The target is a lysozyme from Autographiviridae: MDNNYRARTDFIVVHSTKTKSNQDLNAKDITLLHRKEGFFHNAFHFIIKRDGTIEEGRPEDMSGAILPINQPLITNQNSIAIALVGGLADDGKSLDTNFTYLQYASLRELVKRLKKKYKVEVVGCRNAINSKSCMSFDVLSIVD

The starting design is a 70-residue minibinder: PKLPEKILENVRQEAKIFFPDDPEVVRKIMQALEDYTEGTIDEVMEIIKDYSEEIQETVKEHLEVVLKNN

Predicted structure:
Amino acid sequence: MDNNYRARTDFIVVHSTKTKSNQDLNAKDITLLHRKEGFFHNAFHFIIKRDGTIEEGRPEDMSGAILPINQPLITNQNSIAIALVGGLADDGKSLDTNFTYLQYASLRELVKRLKKKYKVEVVGCRNAINSKSCMSFDVLSIVD
Amino acid sequence: PKLPEKILENVRQEAKIFFPDDPEVVRKIMQALEDYTEGTIDEVMEIIKDYSEEIQETVKEHLEVVLKNN
Repeated sequence: MDNNYRARTDFIVVHSTKTKSNQDLNAKDITLLHRKEGFFHNAFHFIIKRDGTIEEGRPEDMSGAILPINQPLITNQNSIAIALVGGLADDGKSLDTNFTYLQYASLRELVKRLKKKYKVEVVGCRNAINSKSCMSFDVLSIVD
Repeated sequence: PKLPEKILENVRQEAKIFFPDDPEVVRKIMQALEDYTEGTIDEVMEIIKDYSEEIQETVKEHLEVVLKNN
């Protein structure tokens, strides 16, 4: 009856919320924003707040929603989405890798935990979508 | 009133994720949202009444937000 499980888990895609360094969001905040956009639930599985706190959004085993339709390799049906709160410069226009060291530490911990459960490759949003709307972020330099 | 097309696209994707074995349910939900009214939430809740309470609550909370903000 309820069959919305992700078919497989091959990738972790790391996104940003595209918010300023002085804007900290929690999972509830993001759920509300995504519901306004037409999502039924938070589109990210995990959210890493600026202080490094890891919160759950979309249930871990549910198919994702943040990636576009018709992705050729990395899809909503084969990936987990992790969002780092931040990524927008103070001018509110430019992308900026303004994440905190606590967020990086939490990202490493979360990726390590998920790799114990799934056989996954970690990629950044730009590499998954190939869009300039995603920041160029060397996620492998952080998690390897 | 009508929702922006980008929002409807996201709703359609979510409906397919939440109701993957029931394409007719997805079609009925999207039809109900094409030109929504004060009765649209009740209409959608009737369409999904046999699904779990968790699913029904999730969809209801979503509709309350998306229709109020558009």

The site centres on a target loop running from Gly38 through Phe39 and Phe40 to His41. Beside it is a helix carrying Leu32, Arg35, Lys36 and Glu37, and neighbouring loops contribute Arg58, Met62 and Ile69. The binder lays helices 1 and 4 against this surface, while the loop after helix 1 reaches the target's N-terminus. Each step mutates the best design so far, the parent, and is compared with it. All structures and binding outcomes here come from a predictive model, not from measurement.

## Step 1: E14V

With E14V, predicted affinity falls sharply. The binder's Glu14 hydrogen-bonds to the backbone of target Phe40 and His41 and forms a salt bridge with target Arg58. Valine still touches target Phe39 and Phe40 but can make none of those polar interactions. The pose shifts, and binder Val11 and Ala15 come away from Phe40, suggesting that the carboxylate holds helix 1 in register.

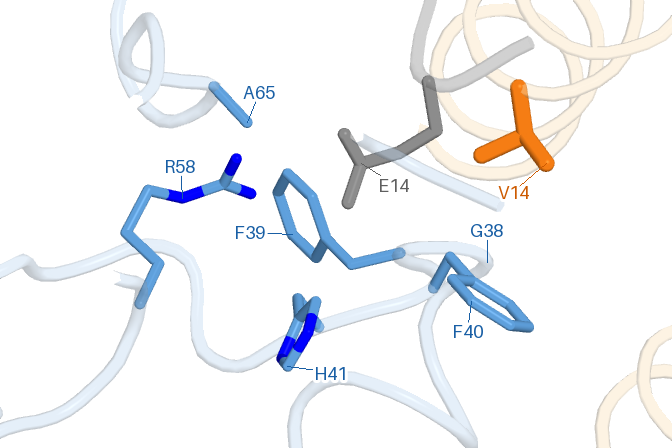
E14V near target Phe39, Phe40, His41 and Arg58, with the old side chain gray, the new one orange and target residues blue. Throughout, dashed lines are the polar contacts of just the one model drawn; only those that persist from model to model count as bonds in the text.

## Step 2: E61V

E61V leaves computed binding essentially unchanged, and the parent stays. On helix 4, a salt bridge to target Arg35 gives way to simple packing against the same residue. This ion pair seems to be worth little, perhaps because water competes for both charges.

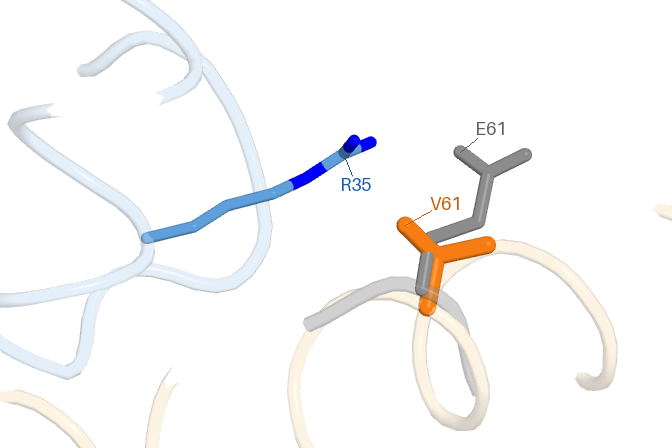
E61V beside target Arg35.

## Step 3: N10F/I17Q

The N10F/I17Q double mutant is far less likely to bind, by the model. In the parent's helix 1, Asn10 hydrogen-bonds to the backbone of target Glu37, and Ile17 rests on target Ser63 and Ala65. Phenylalanine cannot supply that bond, and glutamine makes a nonpolar contact polar. No reliable pose emerges, so we cannot see the new contacts or say which mutation is responsible.

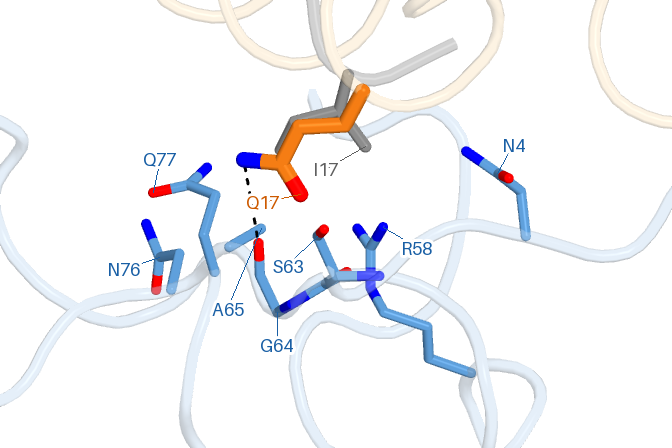
I17Q with target Ser63, Gly64 and Ala65.

## Step 4: V11A/V65A

Computed binding goes up with V11A/V65A, which becomes the parent. In helix 1, Ala11 keeps the backbone-to-backbone hydrogen bond with target Gly38 but gives up valine's packing on Gly38 and Phe40. In helix 4, the binder's Ala65 lets go of target Leu32 while still touching Arg35 and Lys36, and binder Glu61 now also packs against Arg35. Smaller side chains may let the helices settle more comfortably, though the two effects cannot be separated.

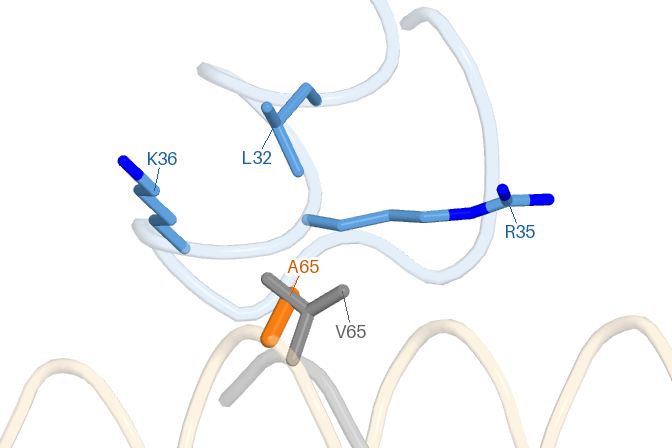
V65A facing target Leu32, Arg35 and Lys36.

## Step 5: D21E

Predicted affinity holds level after D21E, which is not kept. In this parent, loop residue Asp21 only grazes target Asn3, and the longer glutamate finds no lasting partner. There is apparently little to lose here.

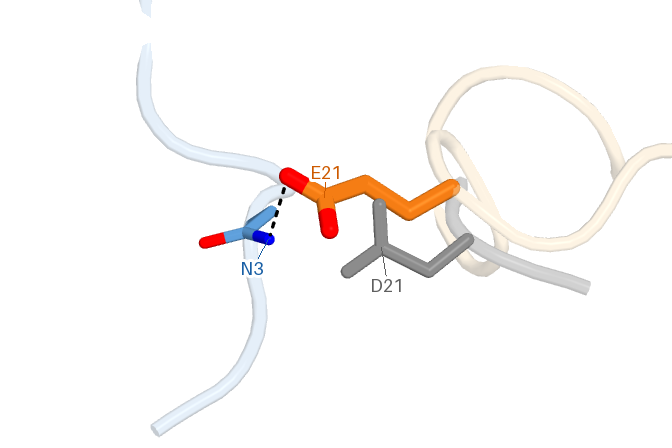
D21E near target Asn3.

## Step 6: V59I/A65E

V59I/A65E sends computed binding down. On binder helix 4, Ile59 sits on target Phe40 as valine did, and Glu65 reaches target Leu32 as well as Arg35 and Lys36, without forming a salt bridge to either basic residue. Binder His62 meanwhile loses its packing on target Phe39. Added bulk at either position may be nudging the helix off its seat.

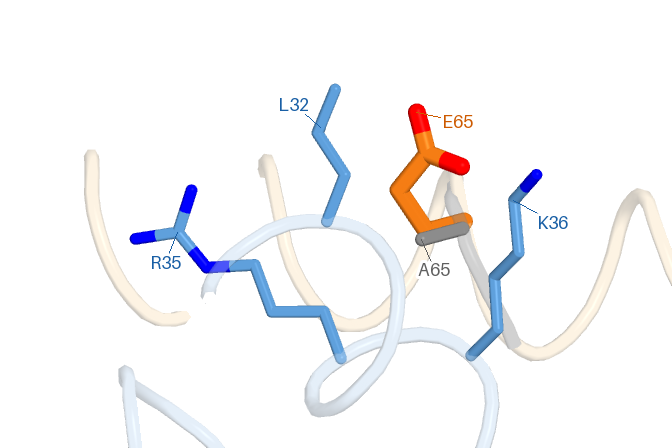
A65E with target Leu32, Arg35 and Lys36.

## Step 7: E9Q/P20S

By the model, E9Q/P20S makes the binder less likely to bind. Glu9 in helix 1 touches target Ile69, whereas glutamine makes no persistent contact. In the binder's loop, Pro20 packs against target Asn3, and serine substitutes a hydrogen bond to that residue's backbone. The new bond evidently does not offset whatever the pair costs.

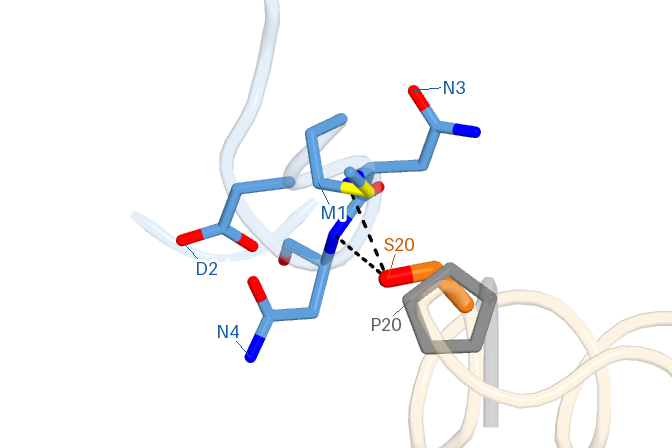
P20S beside target residues Met1 to Asn4.

## Step 8: F18Y

Predicted affinity rises with F18Y, and this design takes over as parent. The binder's ring, at the end of helix 1, lies against target Phe40 and Met62 both before and after. Elsewhere, binder Gln13 gains packing on target Ile69, and binder Ala65 loses target Lys36. No hydrogen bond appears for the new hydroxyl, so the contacts do not readily explain the gain.

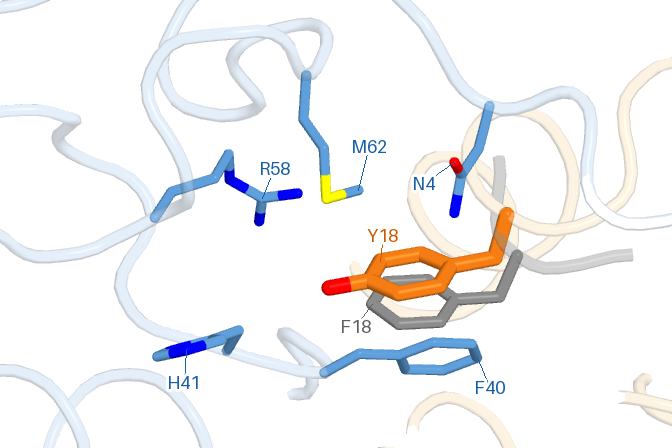
F18Y with target Phe40, His41 and Met62.

## Step 9: D22H

Computed binding goes down with D22H. The binder's loop residue Asp22 just brushes target Met1, and histidine has no stable contact. Further off, binder Ile29 picks up target Phe40, but binder Gln13 and His62 lose their packing on target Ile69 and Phe39. The effect is probably indirect, perhaps through the shape of the loop.

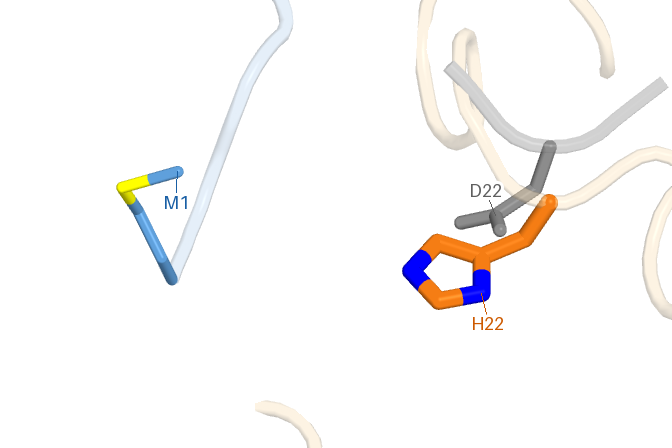
D22H near target Met1.

## Step 10: P20S

Made on its own, P20S lowers predicted affinity. Proline's packing on target Asn3 and Asn4 is replaced by a hydrogen bond to the Asn3 backbone, and binder Glu14 loses its bond to target His41. Proline restricts backbone motion, so it may both supply a contact surface and hold the loop in shape. This mutation could therefore account for the loss in step 7.

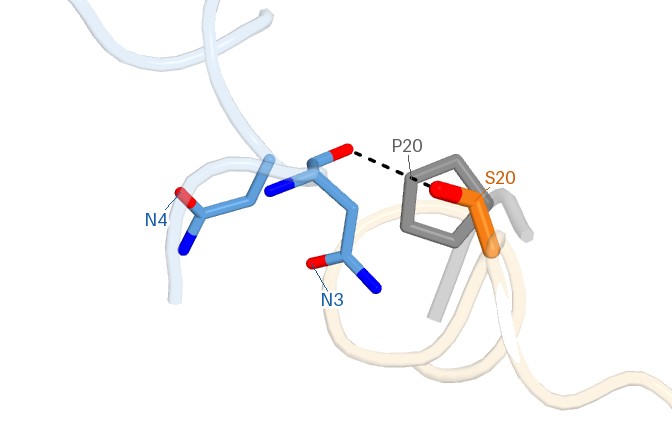
P20S against target Asn3 and Asn4.

## Step 11: P20M

The P20M variant is less likely to bind, according to the model. Methionine loses target Asn4 and only skims Asn3. Since both a small polar residue and a flexible nonpolar one fall short here, the advantage probably lies in proline's compact, rigid ring.

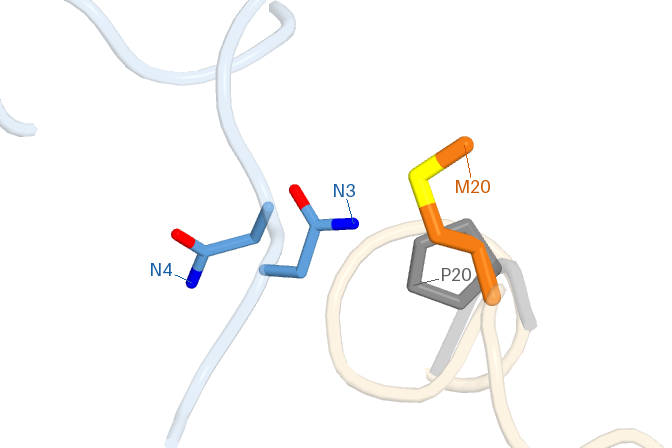
P20M beside target Asn3 and Asn4.

## Step 12: E9G/A65F

Predicted affinity falls for E9G/A65F. Binder position 9 has no regular target contact before or after, although glycine tends to destabilize a helix. Binder Phe65 spreads over target Leu32, Arg35 and Lys36, where alanine touches only Arg35, and binder Asn69 loses Lys36. A weakened helix 1 or a crowded helix 4 could each explain the result.

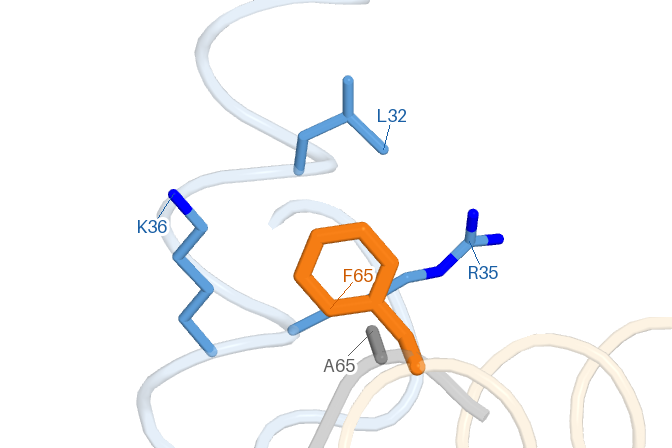
A65F facing target Leu32, Arg35 and Lys36.

## Step 13: Y18W/I55H

Y18W/I55H brings computed binding down. Binder Trp18 keeps target Phe40 and Met62 and adds His41, while His55 in helix 4 gives up isoleucine's contact with target Asp2. Binder Gln13 and His62 also lose their packing on target Ile69 and Phe39. The larger ring may disturb the fit, but the loss of Ile55 could matter as much.

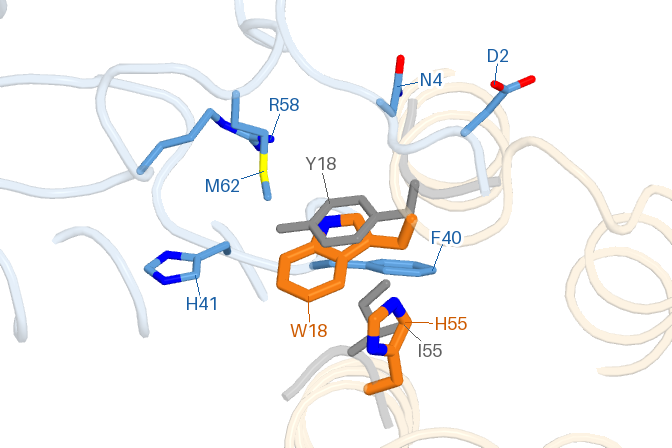
Y18W and I55H with target Asp2, Phe40, His41 and Met62.

## Step 14: A11V/Y18F

Reverting two positions with A11V/Y18F causes a steep fall in predicted affinity. Binder Val11 keeps the backbone bond to target Gly38 and packs against it again, while Phe18 touches target Phe40 and Met62 just as tyrosine does. The contacts say little about so large a change. The drop exceeds the gain from F18Y alone, which hints that alanine at 11 also matters, perhaps because the backbones come so close there.

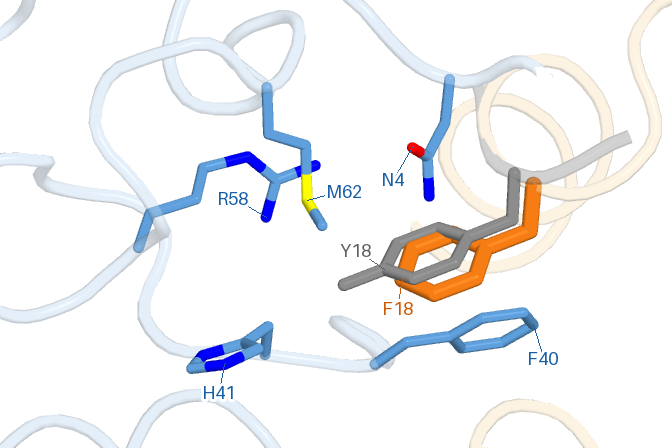
Y18F with target Phe40, His41 and Met62.

## Step 15: I7M/V59K

The model finds I7M/V59K much less likely to bind. In helix 1, Met7 extends isoleucine's contact with target Glu37 to Lys36 and Gly38. In helix 4, Lys59 abandons the target Phe40 ring that valine covers. Binder Thr58 loses Phe40 too, Glu61 stops packing on target Arg35, and His62 loses its bond to the target Phe39 backbone. With these losses clustered on helix 4, a charge in place of a hydrophobic contact is the likelier cause, though it is not tested alone.

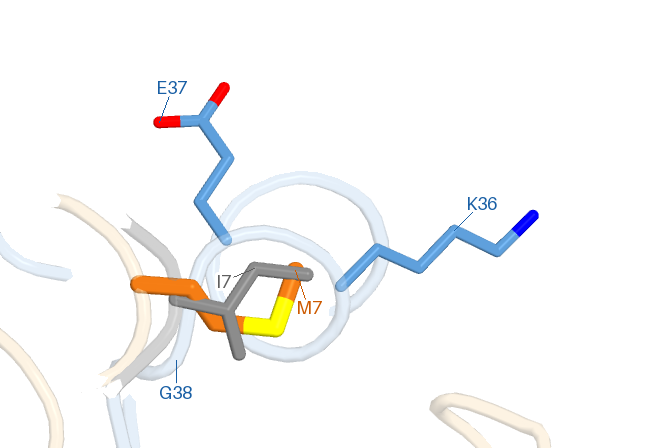
I7M beside target Lys36, Glu37 and Gly38.

## Step 16: Y18Q/H62L

Computed binding goes down steeply with Y18Q/H62L. Binder Gln18 still touches target Phe40 and gains a hydrogen bond to His41, but loses target Met62. Binder Leu62 covers target Gly38, Phe39 and Phe40 as histidine does, without its bonds to the Gly38 and Phe39 backbone. The missing aromatic ring could be to blame, as could a bulky leucine pressed against polar backbone.

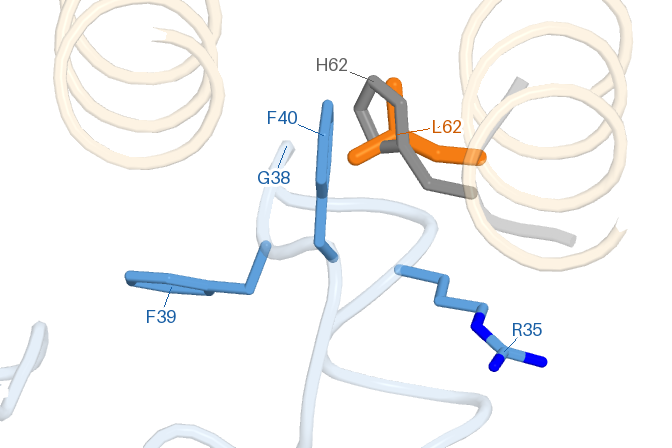
H62L with target Gly38, Phe39 and Phe40.

## Step 17: Q13A/E61L

Q13A/E61L makes no real difference to predicted affinity, so the parent is retained. Binder Gln13 hydrogen-bonds to target Asn76 and the target Ala65 backbone and packs on Ile69; alanine keeps only a faint touch on Ile69. Binder Leu61 lies against target Arg35 without the salt bridge, as valine did in step 2. Unless the mutations offset each other, these polar contacts are dispensable.

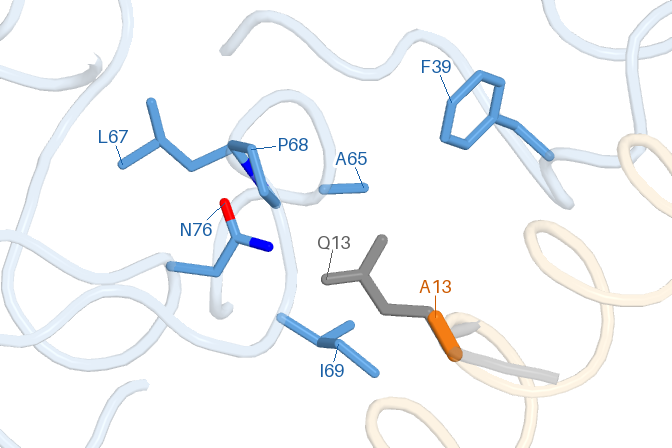
Q13A near target Ala65, Ile69 and Asn76.

## Step 18: H62A

With H62A computed binding goes up, and the mutant is carried forward. The binder loses histidine's hydrogen bonds and packing at target Gly38 and Phe39. Ala62 instead touches target Arg35 and Phe40, and binder Glu61 stops packing on Arg35. Histidine's bonds may not repay the cost of accommodating and desolvating its ring. Their loss alone is thus unlikely to explain step 16.

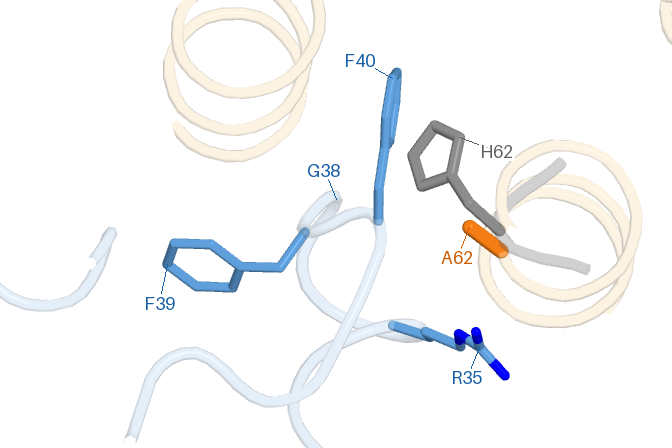
H62A with target Arg35, Gly38, Phe39 and Phe40.

## Step 19: D21L/T58Y

Predicted affinity drops heavily after D21L/T58Y, which is discarded. In this parent, binder Asp21 hydrogen-bonds to and packs against target Asn3, whereas leucine makes no consistent contact. Binder Thr58 fits against target Phe40 and His41, but tyrosine only glances off Arg35 and Phe40. Position 21 tolerated losing its weaker contact in step 5, so an oversized residue at 58 is a plausible cause, though either mutation may contribute.

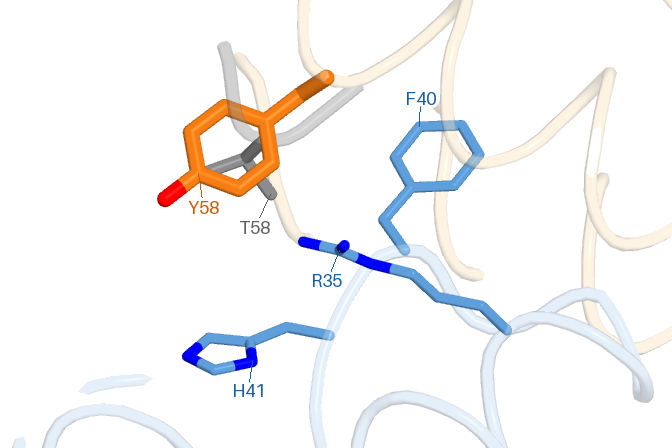
T58Y near target Arg35, Phe40 and His41.

## What the target wants

The best design comes from step 18 and carries V11A/F18Y/H62A/V65A. Its interface is confidently modelled, and it is predicted to be far more likely to bind than the starting design.

Its sequence is: PKLPEKILENARQEAKIYFPDDPEVVRKIMQALEDYTEGTIDEVMEIIKDYSEEIQETVKEALEAVLKNN

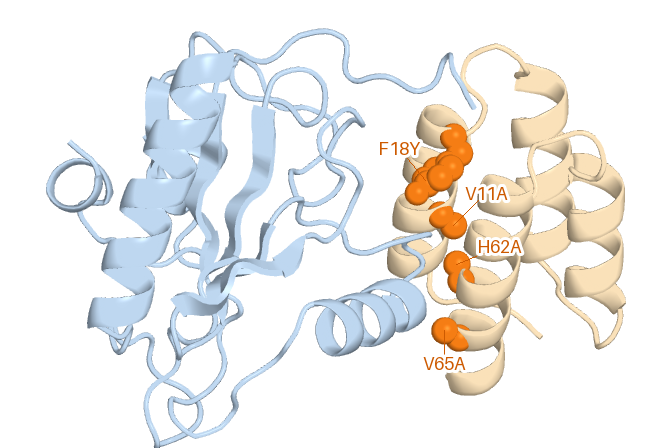
The final complex, with the target pale blue, the binder pale orange and side chains that differ from the start as orange spheres.

The predictions favor a binder that surrounds target Phe40 and satisfies the backbone of its loop. The clearest polar requirement is binder Glu14, which ties that backbone to target Arg58. Binder Asn10 and Ala11 add bonds to the backbone of target Glu37 and Gly38. Around Phe40 sit binder Ala15, Tyr18, Thr58, Val59 and Ala62. Tyrosine is preferred to phenylalanine at 18, and the evidence for keeping 58 compact and 59 small and hydrophobic comes from paired mutations.

Where the helices approach the target closely, the model favors alanine: directly at binder position 62, and in combination at 11 and 65. In the binder's loop it favors Pro20 against target Asn3 and Asn4, and aspartate over histidine at 22. Binder position 61, and probably 13, can vary.

The changes to avoid, on these predictions, are removing the carboxylate at 14 or the proline at 20 and, less certainly, putting charge at 59 or bulk at 11, 58 and 65. Touching more of this target is no guarantee of higher computed affinity, and a small side chain that fits often does better.